The target is major sperm protein from Caenorhabditis, which forms the filaments that let nematode sperm crawl. The site is a face of strands and loops, rich in arginine and lysine, with a short helix at one side.

The target sequence, possibly only one domain of the protein, is: MPLPNKAGEPEFKLKTDPADRVVIKYKKNDESTVTLTITNITKDRVCYKVKCTDNQIFRVRPPMGFIKPGETVPVKITLKSKEDLDPTRHFFAIYHITFSDLKEKDPRAAWKDGAKPDGVLRLQAHLETEDKADEKKDEKKEEKKDEDKKDDKKDDKKE

The starting design, a 65-residue minibinder, is: QTEIERLIDRYERRQDAIWARENALEAANGGDPVNMSKAEYRYYRRLDAYWEAISDVLEALKRLQ

Structure prediction before any mutation:
Amino acid sequence: MPLPNKAGEPEFKLKTDPADRVVIKYKKNDESTVTLTITNITKDRVCYKVKCTDNQIFRVRPPMGFIKPGETVPVKITLKSKEDLDPTRHFFAIYHITFSDLKEKDPRAAWKDGAKPDGVLRLQAHLETEDKADEKKDEKKEEKKDEDKKDDKKDDKKE
Amino acid sequence: QTEIERLIDRYERRQDAIWARENALEAANGGDPVNMSKAEYRYYRRLDAYWEAISDVLEALKRLQ
């Protein structure tokens, strides 16, 4: 389920995939990329903007853009961190605003002069370290290894 | 193999440097590309395009391993 909006924030009127949370599996120091899609189910052209909780670990591109009525656009979310991350602390905030001027090509124009969004959605980032998954596999392997320790030396050879 | 690994490492370092420049531009502008000057935003978009091109190269290199 999405995170609750702040008081006074309008209900989100577009459709996203994923709809409730963004799951990102990662290893420390590796790049992990997922795609968020935004579908404009309204009858008007909209501009979206996506913000993240920490741009030192997340790269969101494009961070804003236009969506014609009925169209779906991808937003690439890249995660890279040298440290283990809190699995549930982070989120992405998605804003949209109707912007009918088709001659304007720069989506920043939609957000100038204190423009207020027409809808807001907060998708939790659910960060699952594969380092911890590898640790669980190693723990299970060690438990089995303790039972059959002497049978499995072959896999430590060079590769 | 070793050469592919060296190329991957080099391109990953280039991507990190690009990302750091993008973040510096954001930090200089209150954390929001909306606030960037026209010249800054043009540069920011060029950095983004370069990052994406390197990403395509990295994907291809990793498939060769």

The binder meets the site with two helices and the loop between them. Its first helix faces target N55 through R61, its loop lies by target K49, K51, M64 and W111, and its second helix runs past target R108, R61, R59 and E31. All structures and effects here are computed predictions, with no experimental confirmation. Each variant is compared with the template, the best design so far, and mutations are always in the binder.

Checked in silico, E22->R looks like a binder downgrade. In the first helix, E22 forms salt bridges with target R59 and R61. Arginine gives these up and brings a positive charge close to R59, which probably outweighs its hydrogen bond to the backbone of target V60. The pose shifts, and the starting design remains the template.

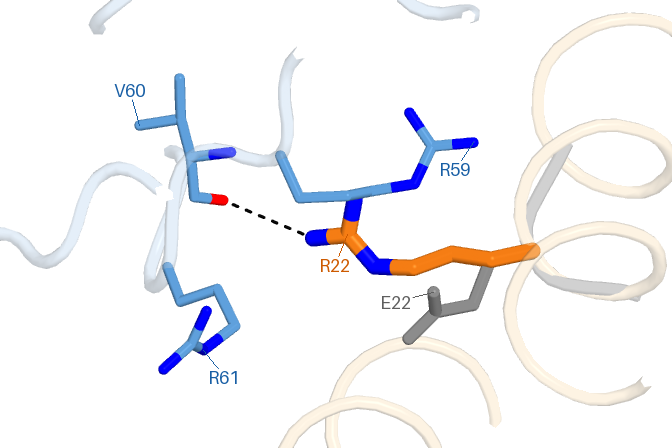
E22->R near target R59, V60 and R61, with the old binder laid onto the new pose; close-ups show the old side chain in gray, the new in orange and target residues in blue. Dashes in these pictures mark polar contacts in a single prediction; the text counts only contacts that most of the models share.

Once E22->R and D32->M are introduced together, the predicted interaction weakens greatly. R22 only grazes target V60. In the loop, methionine rests against target K51 but cannot make the salt bridges that D32 makes with K49 and K51. Removing acids from both basic patches plausibly compounds the damage, and the pair is dropped.

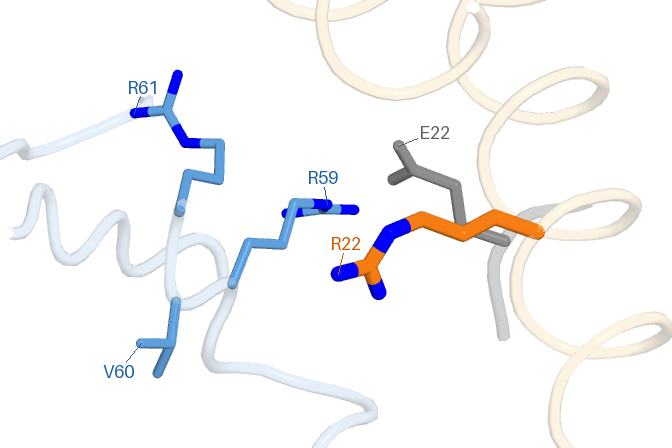
E22->R in the paired variant, with target R59, V60 and R61.

Predicted binding is evaluated for Y41->E, which hurts it badly. In the second helix, Y41 lies against target R108. An acid might seem a natural partner for arginine, yet E41 finds no lasting contact and the pose moves. The broad ring appears to matter more here than an opposite charge, so tyrosine stays.

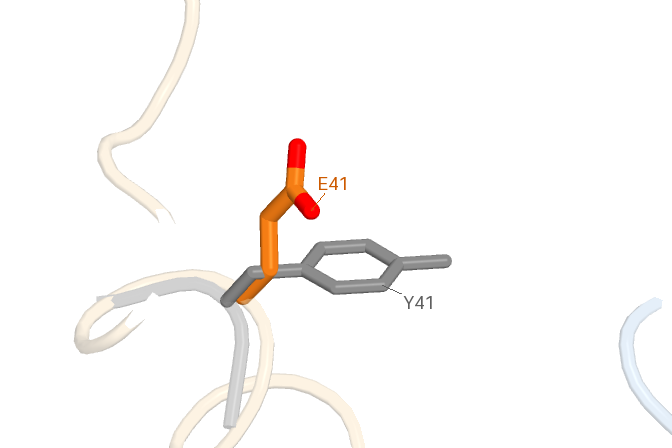
Y41->E, with the old binder laid onto the new pose and no target residue close enough to draw.

Modeling suggests that, upon N23->P, the binder loses much of its affinity. N23, in the first helix, hydrogen-bonds to the backbone of target N55. Proline still touches N55, but that bond disappears, as does the one from binder W19. Proline also lacks the backbone NH that a helix relies on, so local distortion is a likely cause. It is not kept.

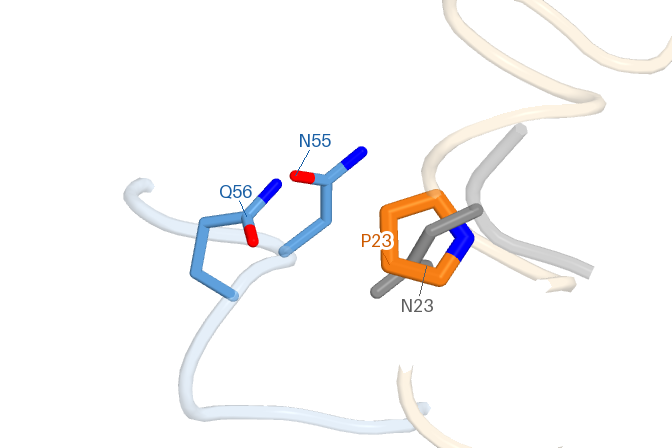
N23->P with target N55 and Q56.

Adding V34->A to the binder should make binding tighter. This loop position sits against target M64 and W111, and alanine keeps both contacts with less bulk. Binder P33 now touches target P63 and binder Y41 reaches M64, although some polar contacts elsewhere are lost. The smaller side chain may let the loop settle more comfortably. This variant becomes the template.

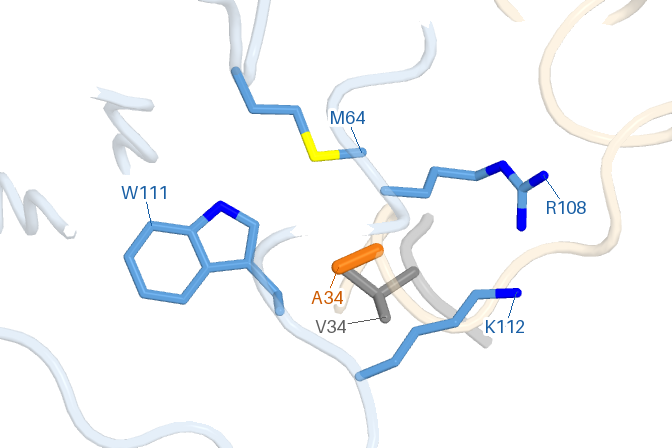
V34->A with target M64, R108, W111 and K112.

A computational check of W19->Y points to a large binder downgrade. From the first helix, W19 spreads across target I57, F58, R59 and K80 and hydrogen-bonds to the backbone of N55. Tyrosine adds backbone hydrogen bonds to F58 and R59 but lies against R59 alone. Extra polar bonds apparently cannot replace the coverage of the larger ring, and tryptophan stays.

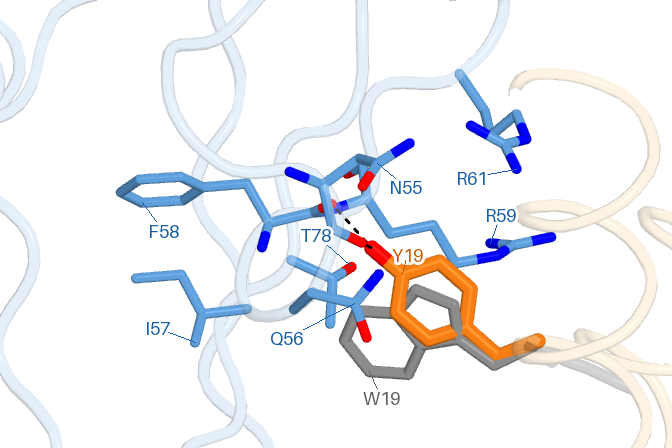
W19->Y with target N55 through R59, R61 and T78.

With A34->Q and Y44->F introduced, the modeled interaction becomes much weaker. Q34 still touches target M64 and W111 and hydrogen-bonds to K49, while binder D32 loses its salt bridge to that lysine. In the second helix, F44 keeps tyrosine's contacts with target R61 and P63 but has no hydroxyl to bond with R61. Either mutation could be responsible, and neither is kept.

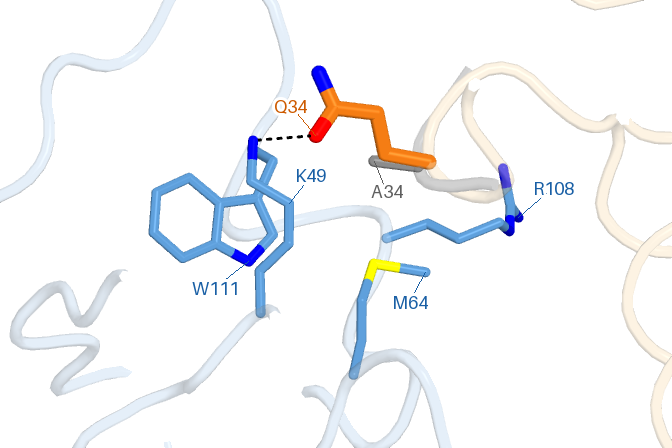
A34->Q with target K49, M64, R108 and W111.

Evaluating E22->Q with R45->N shows that the pair neither helps nor hurts predicted binding. Q22 replaces the salt bridges to target R59 and R61 with hydrogen bonds. In the second helix, R45 touches target P62 and sits near the like charge of R61, whereas N45 makes no consistent contact. A loss and a relief may cancel, or both changes may be minor. The template is unchanged.

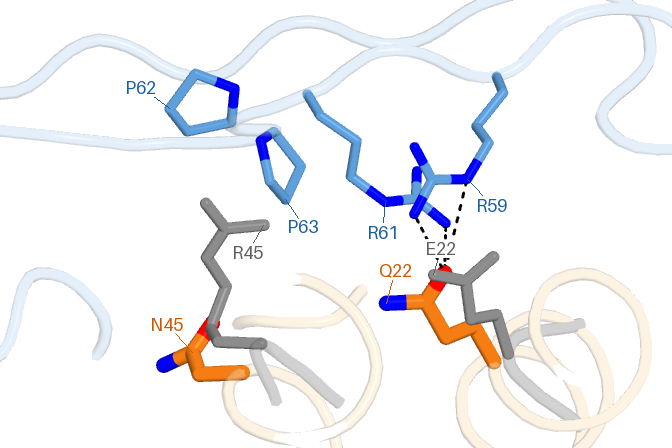
E22->Q and R45->N with target R59, R61, P62 and P63.

Modeling suggests that Y41->V costs the binder a great deal of affinity. In this template, Y41 spans target M64, P107 and R108, while valine reaches only R108. Binder D32 also loses hold of target K51. Together with the glutamate result, this suggests that the position needs a large, flat side chain. Y41 is retained.

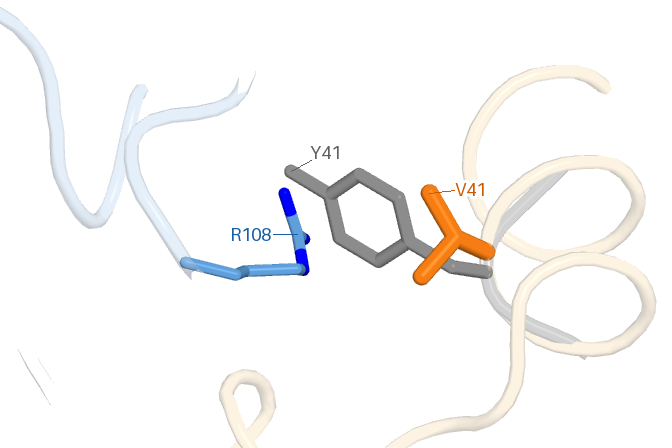
Y41->V with target R108, the old binder laid onto the new pose.

Adding W51->D should make binding far weaker. In the second helix, W51 covers target E31, R59 and T78. With aspartate the complex cannot be placed reliably, so no new contacts can be read. Losing the ring and putting an acid near E31 are both plausible causes, and the mutation is discarded.

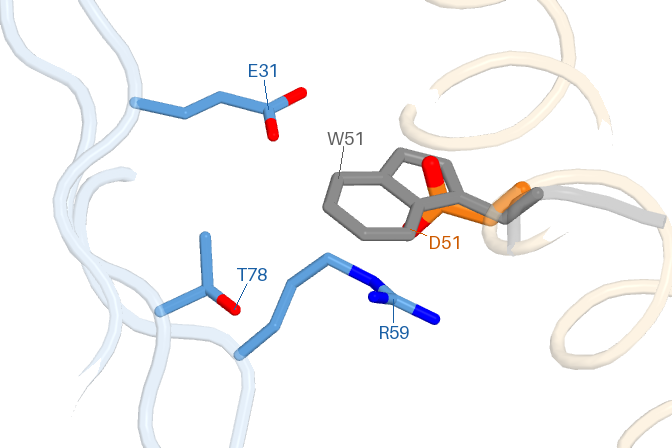
W51->D with target E31, R59 and T78, the variant laid onto the earlier design's pose.

Checked in silico, D32->Y with A34->D looks like a downgrade. Y32 trades its salt bridges for broad contact with target K49, V50, K51, P63 and M64, plus backbone hydrogen bonds to V50 and P63. D34 takes over the bridge to K49 but leaves target W111. Meanwhile, binder E26 and Y44 lose contacts with target R61. A more extensive loop contact may come at the helices' expense, and the pair is set aside.

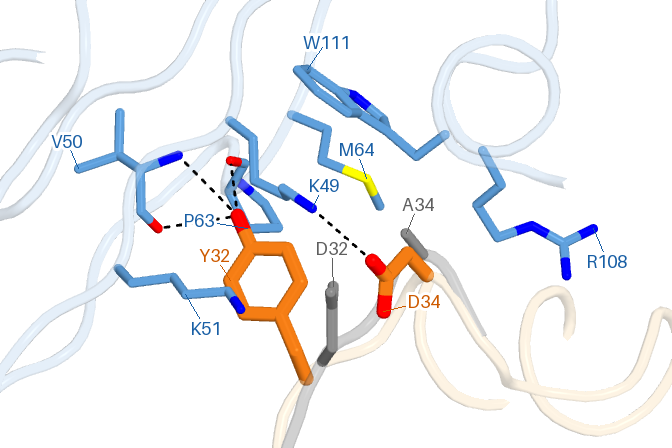
D32->Y and A34->D with target K49, V50, K51, P63, M64, R108 and W111.

Once W19->Q is introduced, the predicted interaction weakens. Glutamine preserves the hydrogen bond to the target N55 backbone and still touches R59, but leaves I57, F58 and K80 uncovered. Again, the breadth of tryptophan seems to be what counts, so it stays. The contacts do not explain why glutamine fares less badly than tyrosine.

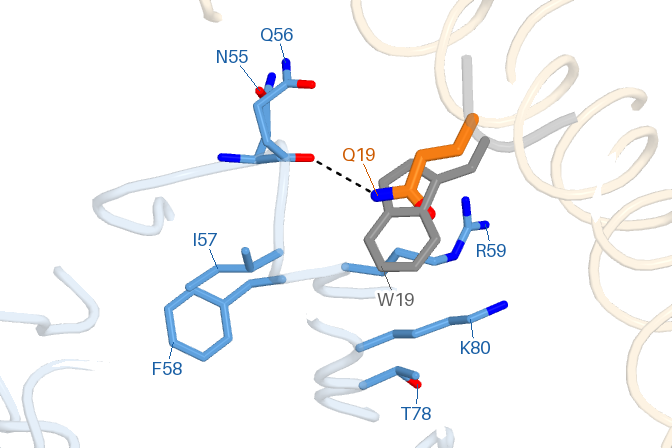
W19->Q with target N55 through R59, T78 and K80.

Predicted binding is evaluated for Y44->L, which leaves it about the same. Leucine keeps the contact with target P63 and gives up both the hydrogen bond and the ring contact with R61. The hydroxyl therefore seems dispensable, which hints that Q34 is the costlier part of the A34->Q, Y44->F pair, though neither is tested alone. The template keeps Y44.

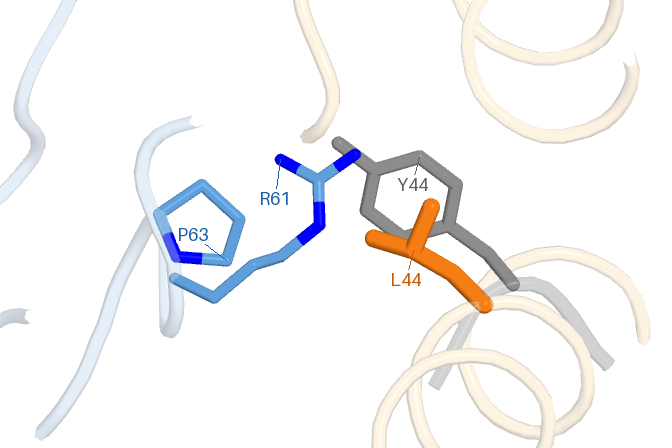
Y44->L with target R61 and P63.

Modeling suggests that, upon N23->D, the binder's affinity falls sharply. In this template, N23 hydrogen-bonds to both the backbone and the side chain of target N55. Aspartate stays in contact but makes neither bond. It cannot donate a hydrogen bond as an amide does, and a charge left without a partner at an interface is probably costly. N23 stays.

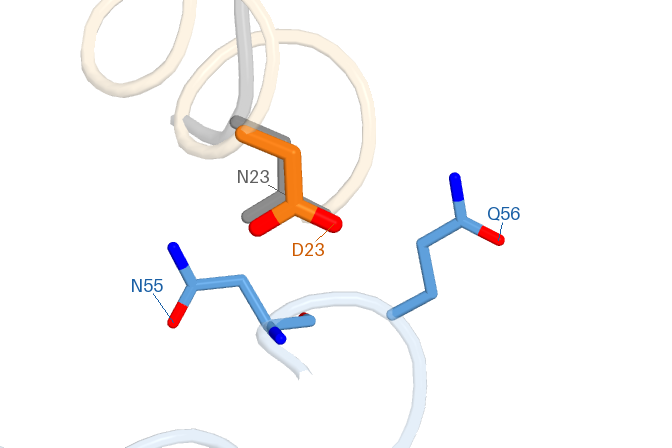
N23->D with target N55 and Q56.

Adding W51->Y and S55->K should make binding tighter. Y51 keeps a ring against target E31 and R59, giving up T78 but gaining a hydrogen bond to E31. One helical turn along, binder S55 hardly reaches E31, whereas K55 lies against it and hydrogen-bonds to target T33, despite the like charge of nearby K76. Both appear to suit this polar edge, and the credit cannot be divided. Both enter the template.

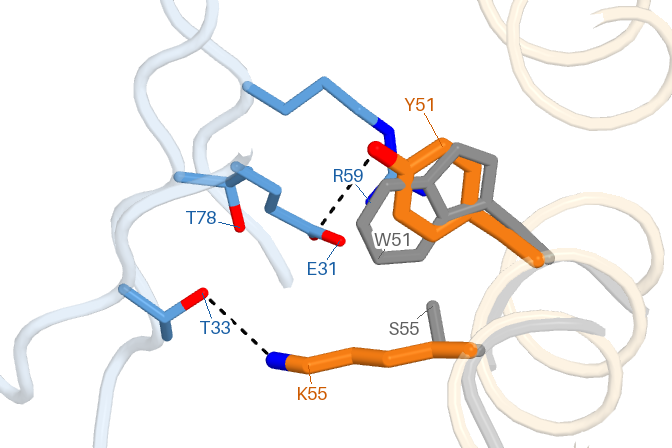
W51->Y and S55->K with target E31, T33, R59 and T78.

A computational check of N23->M with E52->M suggests a wash. M23 exchanges the hydrogen bonds for contact with target N55 and Q56. In the second helix, M52 loses the salt bridge to target K76, while binder K55 no longer sits close to that lysine. Position 23 can apparently do without hydrogen bonds in this pairing, so the trouble with aspartate and proline may lie in charge and helix geometry. The template is unchanged.

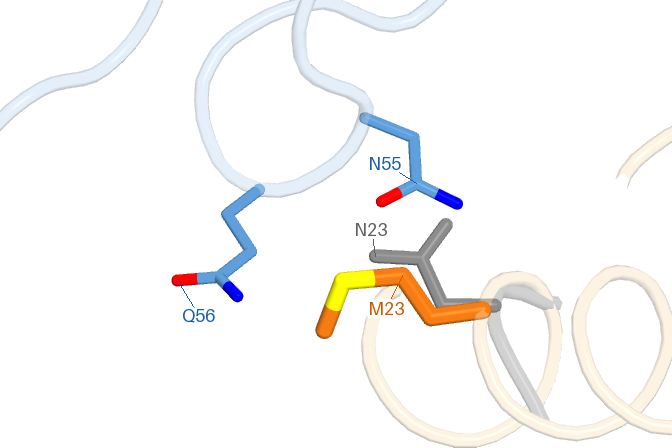
N23->M with target N55 and Q56.

The best design overall carries V34->A, W51->Y and S55->K. It is predicted to bind far better than the starting design, with a confidently modeled interface.

Its sequence is: QTEIERLIDRYERRQDAIWARENALEAANGGDPANMSKAEYRYYRRLDAYYEAIKDVLEALKRLQ

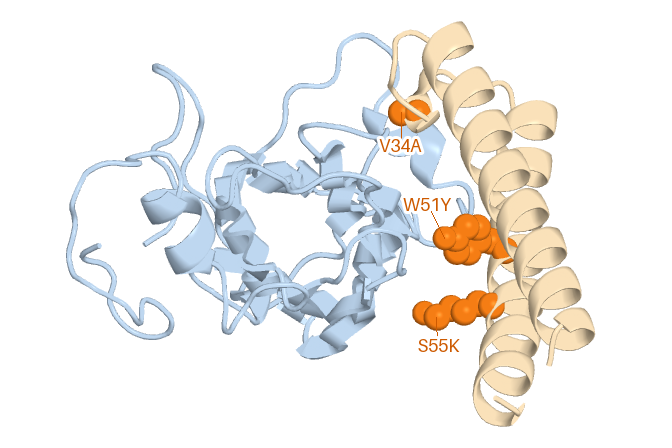
The final complex, with the target in pale blue, the binder in pale orange and the side chains that differ from the start as orange spheres.

For this target, the predictions favor large aromatic side chains at three binder positions: tryptophan at 19 across target I57, F58, R59 and K80, tyrosine at 41 against M64 and R108, and a ring at 51 over E31 and R59. Tyrosine at 51 paired with lysine at 55 does best at the edge formed by target E31 and T33. In the loop, a small alanine at 34 is preferred against target M64 and W111.

Around these, the favored design sets binder acids against target bases: D16 with K80, E22 and E26 with R61, E22 and D48 with R59, and D32 with K49 and K51. Of these, only positions 22 and 32 are varied. Position 23 suits an uncharged residue beside target N55, such as asparagine. Position 44 tolerates leucine, and glutamine at 22 and replacements at 45 and 52 are tolerated in the pairs tried.

The predictions argue against arginine at 22, proline or aspartate at 23, smaller side chains at 19 or 41, and aspartate at 51. Less certainly, because those mutations come in pairs, they also disfavor replacing D32 or enlarging A34. Although the site is rich in positive charge, they give no support to trading an aromatic contact for another acid.